A two-helix minibinder against a Pseudomonadota transcriptional regulator

The target, a transcriptional regulator from Pseudomonadota: MTEQRNDTTAKARGVFRSSDVMAAAYGIGHRYNASELARLMGRKPGEFCKKLNPDCDDRHITLAEAVAITELTGDNAILEAWSASRGKVLVELPASVVSDDDLVEQVLLAQAVFGSLMQAIHDARADGIIDRMEHGQIARIGTQVAEHVLGLISTTAVNVRQLPASASK

The starting design, a 64-residue minibinder: SFFEFLKQLLRFFIRILRQLIEIFKNSSDPRRKIIGRELRNFLRNMSEALKEIDEIEREEERRR

Modelled complex:
Amino acid sequence: MTEQRNDTTAKARGVFRSSDVMAAAYGIGHRYNASELARLMGRKPGEFCKKLNPDCDDRHITLAEAVAITELTGDNAILEAWSASRGKVLVELPASVVSDDDLVEQVLLAQAVFGSLMQAIHDARADGIIDRMEHGQIARIGTQVAEHVLGLISTTAVNVRQLPASASK
Amino acid sequence: SFFEFLKQLLRFFIRILRQLIEIFKNSSDPRRKIIGRELRNFLRNMSEALKEIDEIEREEERRR
């Protein structure tokens, strides 16, 4: 209710990614038919379309609606935008149980991706000061390493449940 | 900073790998012994990388 706030306050909220999150929500409405999503959620299509519209500054979707359209579509664009605005990465957890043979392969793959990370760091240093593009490449590979290491946790948790707790002593 | 992010990420992974190694360290199963060995290799490589990143960060600070 502070439409009379100075531009610094509005600019600060925009700088911290609220517009990126709203743009992601608008994109979901565009890709998946906002009127149909509204009907599935028990909302009036016209009102929901206005909530998604970035040109309507007196309307916005609720958190519950953002969760609902994410669940209805399976599209994580809102989560991705929010995570990025907070300097976080969104990683996919493994969906299935794997054997000990698969766990060996996962450890080896994680090591290979880690080797790629170290190679990227070494290559960036060979060119002198690591620049912005090289930082981006290293961060992307670092995200891949994180995905593999977190996958090891999920796979190991399944294997621990297959063993009695007393066996882990 | 970017180097602090990398160091925090590697310290987190090192902590996870130590816990994973403990899970497999007393197994008599040959497959689980292989997993434990590869996890120890991975931990060693990450520990070396953490030292290397520390050295890189110190070099960047000296250039100021």
């Amino acid at each position: 209710m502070t439409e009379q706030r100075n531009d610094t306050t509005a600019k600060a909220r925009g700088v911290f990614r609220s517009s990126d999150v709203m743009a992601a929500a608008y994109g979901i409405g565009h890709r998946y038919n906002a009127s149909e999503l509204a009907r599935l959620m028990g909302r009036k299509p016209g009102e929901f379309c206005k909530k998604l519209n970035p040109d309507c500054d007196d309307r916005h979707i609720t958190l519950a609606e953002a969760v609902a359209i994410t669940e209805l579509t399976g599209d994580n664009a809102i989560l991705e935008a929010w995570s990025a605005s907070r300097g976080k990465v969104l990683v996919e957890l493994p969906a299935s149980v794997v054997s000990d043979d698969d766990l060996v392969e996962q450890v080896l793959l994680a090591q290979a991706v880690f080797g790629s990370l170290m190679q990227a760091i070494h290559d960036a240093r060979a060119d002198g000061i690591i620049d912005r593009m090289e930082h981006g490449q290293i961060a992307r590979i670092g995200t891949q390493v994180a995905e593999h290491v977190l996958g090891l946790i999920s796979t190991t948790a399944v294997n621990v449940r297959q063993l009695p707790a007393s066996a882990s002593k | 900073s970017f180097f602090e992010f990398l160091k925090q990420l590697l310290r987190f992974f090192i902590r996870i790998l130590r816990q994973l190694i403990e899970i497999f360290k007393n197994s008599s199963d040959p497959r689980r012994k292989i997993i434990g060995r590869e996890l120890r290799n991975f931990l060693r490589n990450m520990s070396e990388a953490l030292k290397e990143i520390d050295e890189i960060e110190r070099e960047e600070e000296r250039r100021r």

The site is a mostly helical surface, hydrophobic in the middle and charged at its ends. The binder's first helix runs from the target's H135 and I138 past A146, V149 and I153 to T156. Its second helix returns from the target's D100 and D101, over V107, Q111, F114 and M118, to R125. All changes are in the binder, and residues numbered above 64 belong to the target. The structures and their effects on binding are computed estimates, untested by experiment.

The F42M+E52D variant's predicted affinity sinks far below that of the running best, here the starting design. On the second helix, F42 sits among the target's A110, Q111, F114 and V149, while E52 hydrogen-bonds to H122. One change removes a ring and the other shortens an acid. The variant cannot be placed reliably on the target, and either could be responsible.

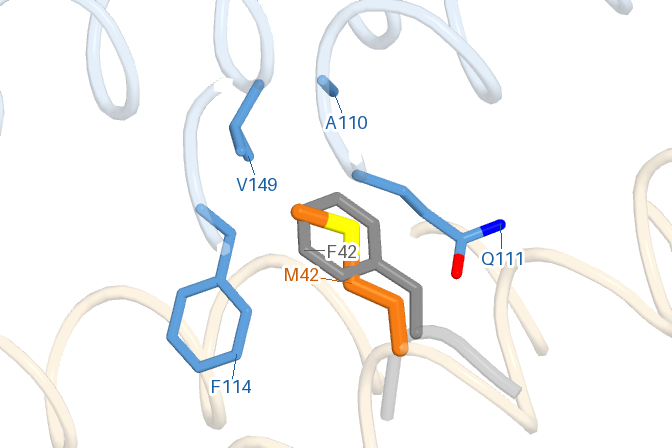
F42M beside the target's A110, Q111, F114 and V149, with the old side chain gray, the new one orange and target residues blue. These views use one predicted model apiece and draw its polar contacts as dashes; the text follows the consensus of the predictions, so the two can differ.

With F2R+L39Y in place, the binder is expected to underperform the running best. At the start of the first helix, R2 keeps the target's H135, adding a backbone hydrogen bond, and exchanges I138 for I130. Y39 stays on V107 and hydrogen-bonds to T156. Some packing appears elsewhere, but the first helix loses contacts with V149, L150 and L152, which may outweigh the new bonds.

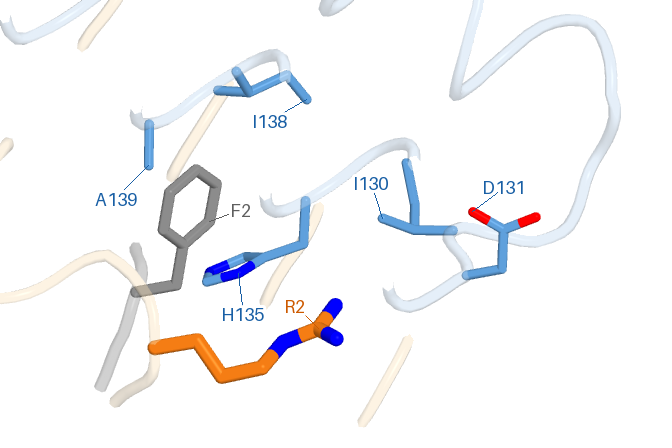
F2R near the target's I130, H135 and I138.

Against the running best, R31N+F42L is predicted to make a much poorer binder. N31 lacks the charge that paired R31 with the target's D101, and leucine, though hydrophobic, offers F114 no aromatic face. No dependable bound arrangement emerges to show which loss matters more.

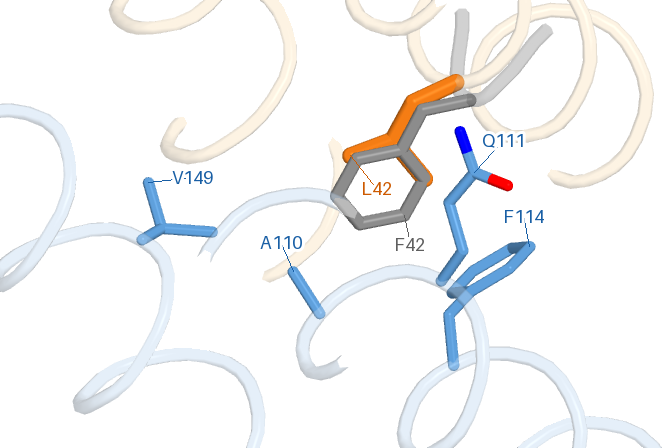
F42L with the target's A110, Q111, F114 and V149.

For I35A+A49G versus the running best, the prediction is better binding. Both changes trim the second helix. I35 touched the target's D100, L103 and V104, whereas A35 keeps only L103, and G49 just grazes F114 and M118, where alanine had packed. Elsewhere R31 gains a salt bridge to D100, R32 a hydrogen bond to the T155 backbone, and L9 a contact with G142, while a few contacts, including F12 on L150, drop out. Less bulk may let the helices settle more comfortably. Both changes are carried forward.

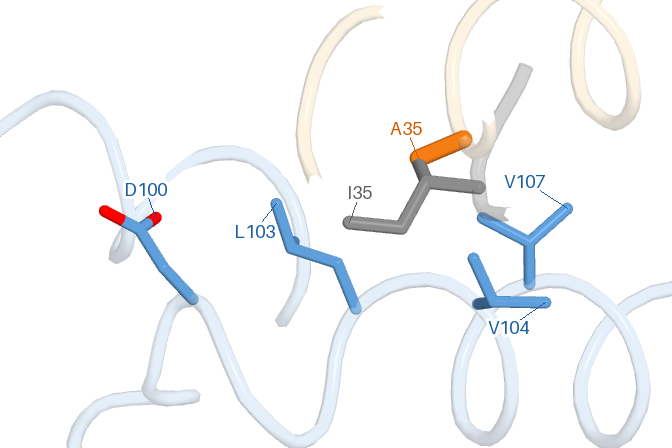
I35A facing the target's D100, L103, V104 and V107.

The modelled affinity of R31H+F42Y falls far below the new running best. H31 hydrogen-bonds to the target's D101 but gives up arginine's salt bridges to D100 and D101. Y42 finds a hydrogen bond to the A110 backbone and loses V149. I suspect these bonds are poor payment for the lost charge pairing and hydrophobic contact.

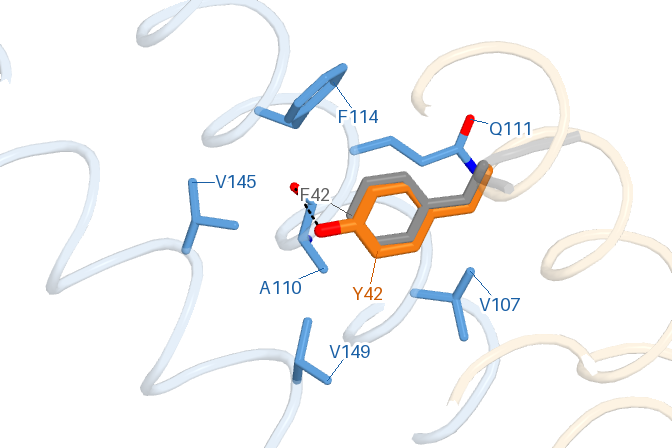
F42Y among the target's A110, Q111, F114 and V149.

Carrying L6F+F42N, the binder is predicted to trail the running best by a wide margin. L6 rested against the target's I121 and I138, where a ring would need more room. Asparagine puts a small polar amide where F42 covered A110, F114 and V149. The model finds no convincing placement, so crowding and lost burial are both conjecture.

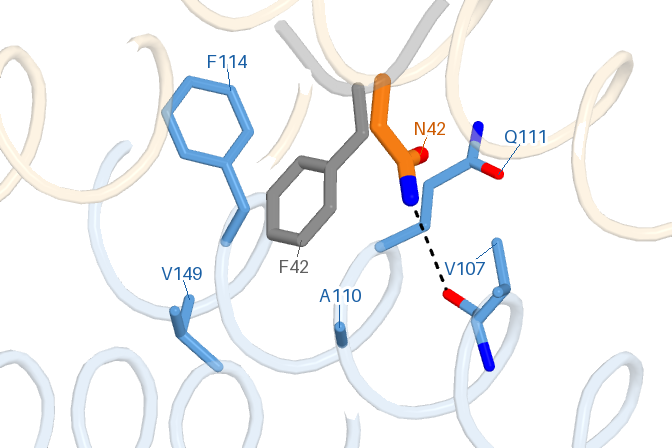
F42N and the target's A110, Q111, F114 and V149.

Relative to the running best, F5Q+L39Y is expected to leave a far weaker binder. F5 lay on the target's loop residue V89, and glutamine finds no lasting partner. Y39 keeps V107 and reaches L152, but L9 leaves G142, L20 leaves I153 and R32 loses its bond to T155. Both designs containing Y39 shed first-helix contacts, so the larger side chain may disturb how that helix sits.

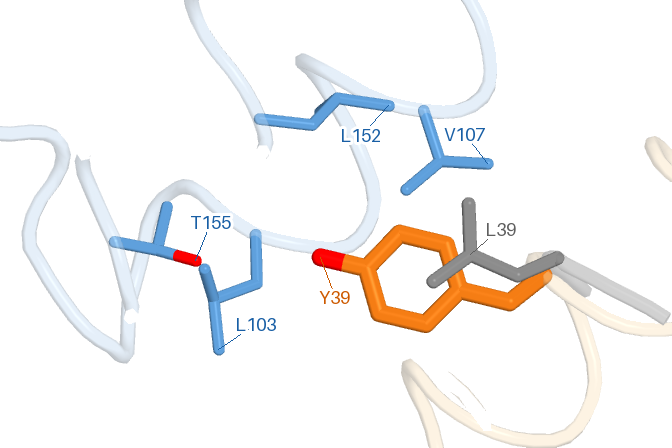
L39Y near the target's L103, V107, L152 and T155.

Set beside the running best, L17Y+E38R is computed to bind far worse. Y17 packs against the target's V149 and L152, where leucine only brushed V149. R38 keeps V107 but lets go of L108. Meanwhile F42 loses V149, N45 its hydrogen bond to Q111, and I53 its contact with M118. Perhaps the tyrosine wedges in at the second helix's expense, though the charge reversal could also contribute.

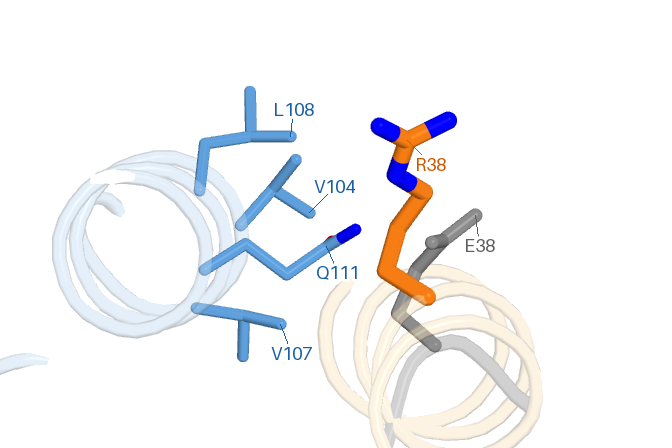
E38R alongside the target's V104, V107, L108 and Q111.

The E52R+I53T variant's predicted affinity drops below the running best. Late in the second helix, E52 leaned on the target's M118, and I53 on M118 and I121. Their replacements hardly reach those residues. Threonine is smaller and more polar than isoleucine, and together the changes seem to leave this hydrophobic patch poorly covered.

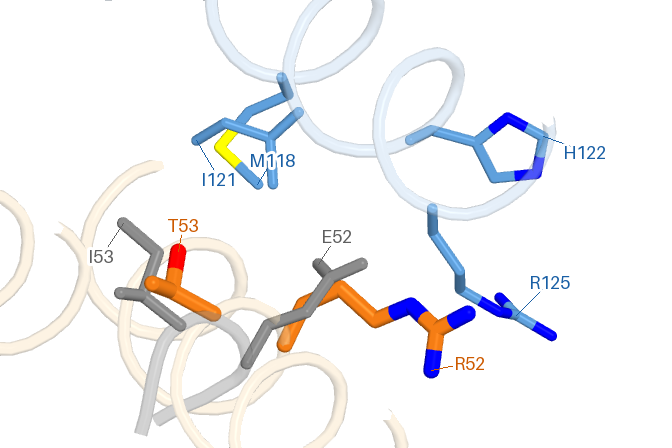
E52R+I53T opposite the target's M118, I121, H122 and R125.

With F2V+F5Y, the binder roughly matches the running best in predicted binding. V2 holds the same target residues as phenylalanine, H135 and I138, so a ring appears dispensable there. Position 5 moves from V89 to A139, and L6 picks up L117. Neither change is kept.

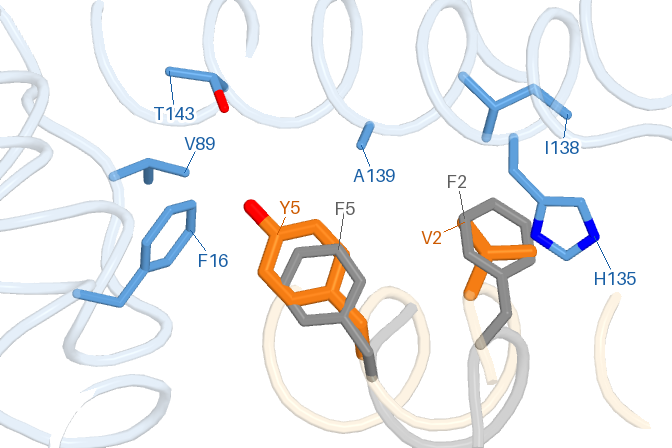
F2V+F5Y with the target's V89, H135, I138 and A139.

Against the running best, L39I+F42V is predicted to give a much poorer binder. I39 still meets the target's V107, but V42 touches only Q111, abandoning A110, F114 and V149, and N45 loses its hydrogen bond to Q111. The contacts point to valine being too short, although position 39 changes with it.

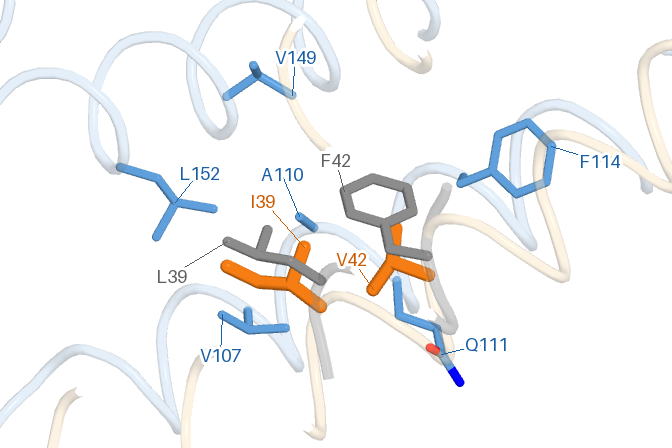
L39I+F42V among the target's V107, A110, Q111, F114 and V149.

For L6I+R32H versus the running best, computed binding is about equivalent. I6 loses the target's I121 and only skims I138. H32 stays against D100, with a hydrogen bond replacing the salt bridge, and no longer bonds to T155. L20 shifts from I153 to T156. The contacts do not explain why these losses cost so little, and the running best stands.

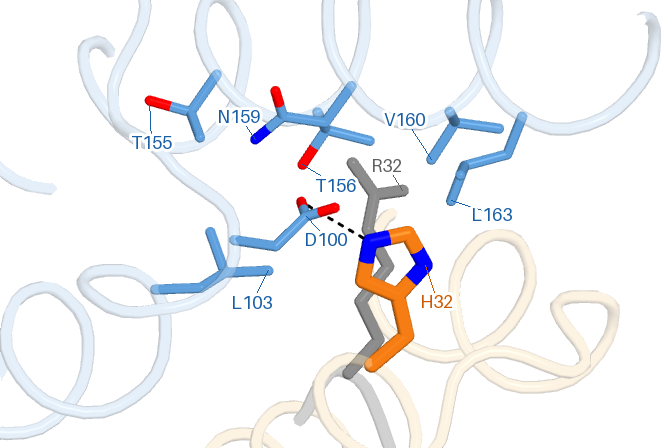
R32H near the target's D100, T155, T156 and N159.

The E38W+R63Y variant's expected affinity stays about level with the running best. W38 keeps the target's V107 and L108 and adds V104, while N41 gains a hydrogen bond to Q111. At the binder's tail, Y63 removes a positive charge near R125 but makes no stable contact. This looks like favorable chemistry, yet it brings no clear predicted gain and is not carried forward.

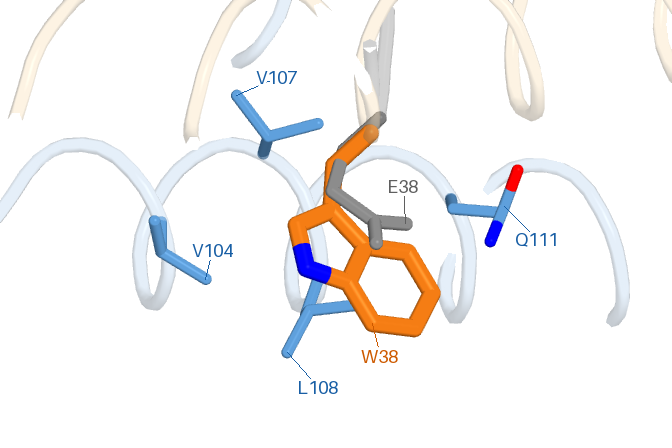
E38W beside the target's V104, V107, L108 and Q111.

With E38D+I53T in place, the binder is predicted to fall far short of the running best. E38 lay along the target's V107 and L108, and aspartate has the same charge with less aliphatic chain to offer them. T53 again takes hydrophobic bulk from the position facing M118 and I121. With no reliable model of the complex, this reading rests on the old contacts.

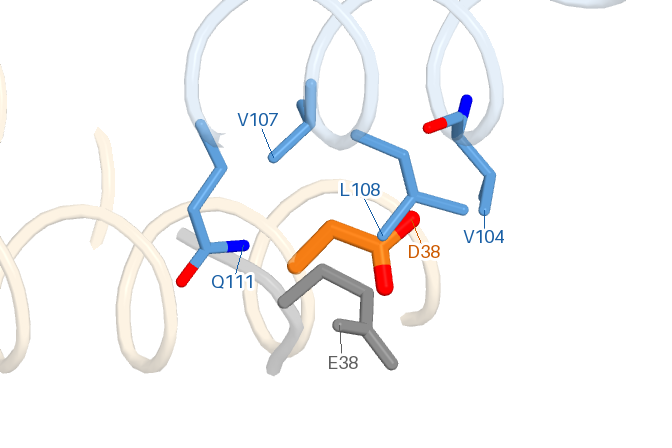
E38D, with the variant laid onto the earlier design's pose, near the target's V104, V107, L108 and Q111.

Compared with the running best, F24E+L39P is expected to make a far weaker binder. Glutamate puts a charge where F24 met the target's L103. Proline replaces the leucine on V107 and, lacking a backbone NH, is likely to distort the second helix. Either could explain why the binding position becomes uncertain.

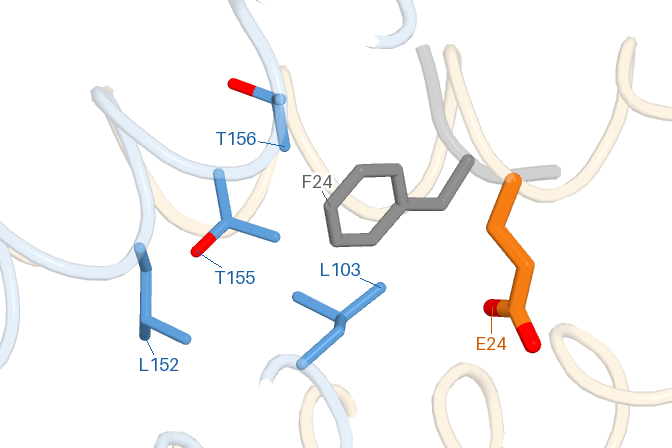
F24E with the target's L103, L152, T155 and T156.

Set against the running best, R31V+F42M comes out far worse in predicted binding. V31 cannot form salt bridges to the target's D100 and D101, and neighboring R32 loses its packing on D100 and its bond to T155. M42 retains A110 and Q111 but misses F114 and V149. E38 gains a hydrogen bond to Q111, apparently too little to offset losses at both the acidic end and the center.

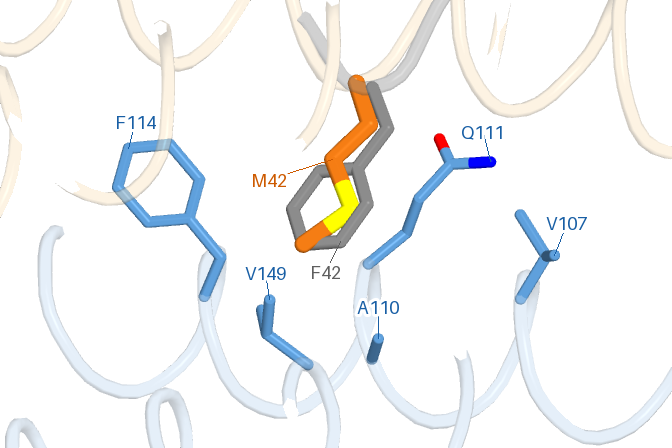
F42M, from R31V+F42M, among the target's A110, Q111, F114 and V149.

The F42M+G49L variant's modelled affinity sinks below the running best. Here M42 reaches the target's F114, as does L49, but it still misses V149. R31 loses its salt bridge to D100 and L6 its contact with I138, while L17 gains V149. The penalty is milder than in the other M42 designs, possibly because F114 stays covered, though the partner changes differ.

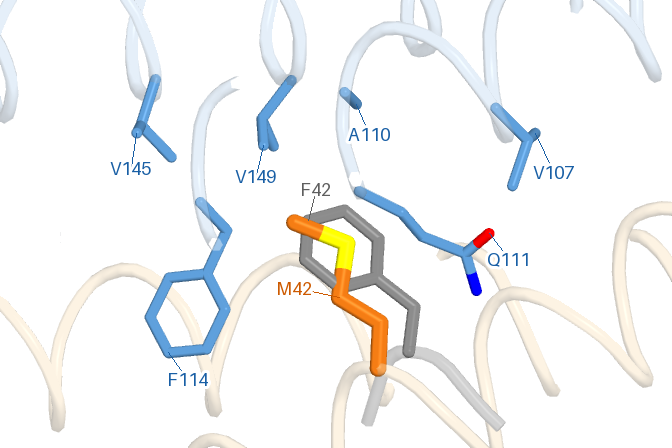
F42M, from F42M+G49L, among the target's A110, Q111, F114 and V149.

With F13V+I23R in place, the binder is predicted to outperform the running best. In the first helix, F13 lay on the target's V145 and A146, and V13 sits on A146 and V149. R23 only grazes T156, where isoleucine had packed. L6 and L10 now reach L117 and F12 regains L150, although F3 leaves I130 and R32 loses its packing on D100 and its bond to T155. A smaller residue at 13 may seat the helix better, but its effect cannot be separated from that of R23. Both changes are carried forward.

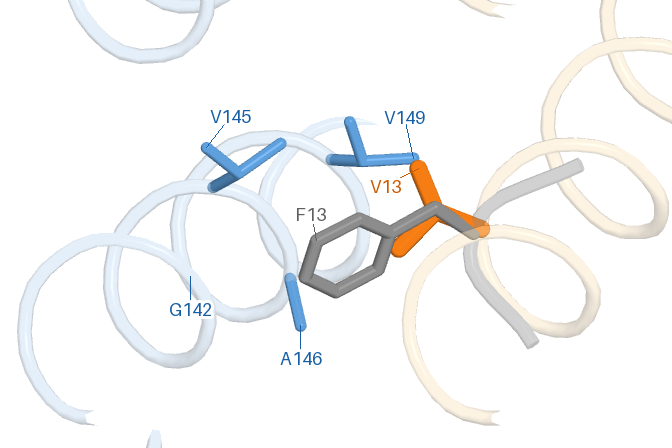
F13V facing the target's G142, V145, A146 and V149.

Against this running best, L20Y+F42N is predicted to leave a much poorer binder. Tyrosine adds bulk and a hydroxyl where L20 fitted against the target's L152 and I153, and asparagine again removes the ring beside F114 and V149. As with the earlier N42 design, no trustworthy complex results.

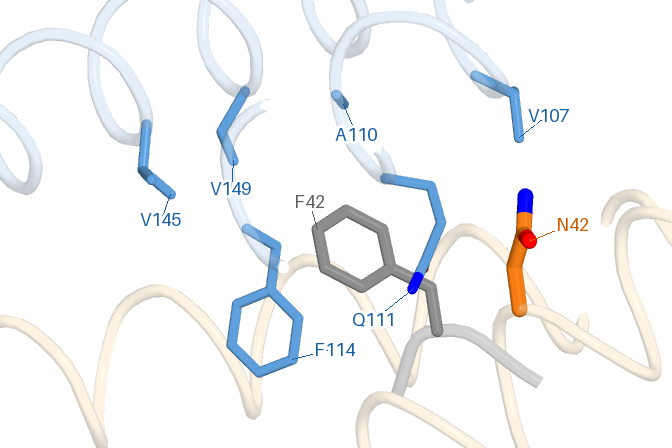
F42N, from L20Y+F42N, with the target's A110, Q111, F114 and V149.

The best design overall carries F13V+I23R+I35A+A49G. It is predicted to bind far better than the start, and its interface is modelled with confidence.

Its sequence: SFFEFLKQLLRFVIRILRQLIERFKNSSDPRRKIAGRELRNFLRNMSEGLKEIDEIEREEERRR

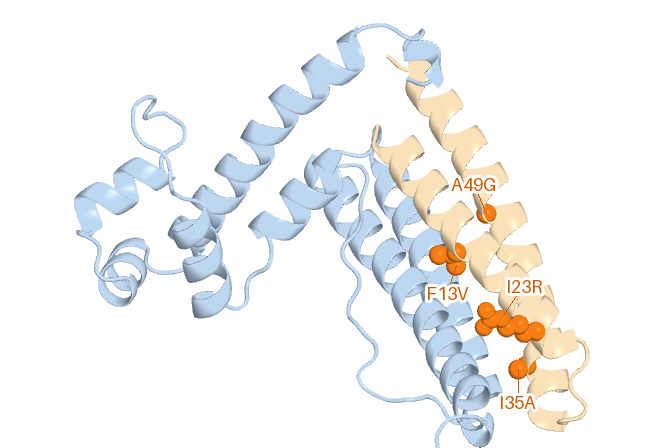
The final complex, with the target pale blue, the binder pale orange and the side chains that differ from the start as orange spheres.

The predictions favor a binder that covers this target's hydrophobic middle without overfilling it. The strongest case is for phenylalanine at binder position 42, spanning the target's A110, Q111, F114 and V149. Every design with methionine, leucine, valine, asparagine or tyrosine there is predicted to bind worse, though each carries a second change. Around it, the favored design uses aliphatic side chains: L6 and L10 on the target's L117, I16 and L20 along V149, L152 and I153, L39 on V107, and I53 on M118 and I121. M46 adds cover on F114, and F5 and F24 meet V89 and L103. Small residues at binder positions 13, 35 and 49 accompany the predicted gains, always as part of paired changes.

At the ends, the favored design pairs charges, with binder R31 and R32 against the target's D101 and D100, and binder E59 against R125. Position 32 appears to tolerate histidine, whereas every design lacking R31 fares poorly, though all of those also lack F42. Valine at 2 and tryptophan at 38 likewise seem acceptable. With the same caution about paired changes, the predictions argue against replacing F42, putting tyrosine at 17, 20 or 39, introducing proline within a helix, or setting short polar or charged side chains such as E24, D38 and T53 against the target's hydrophobic patches.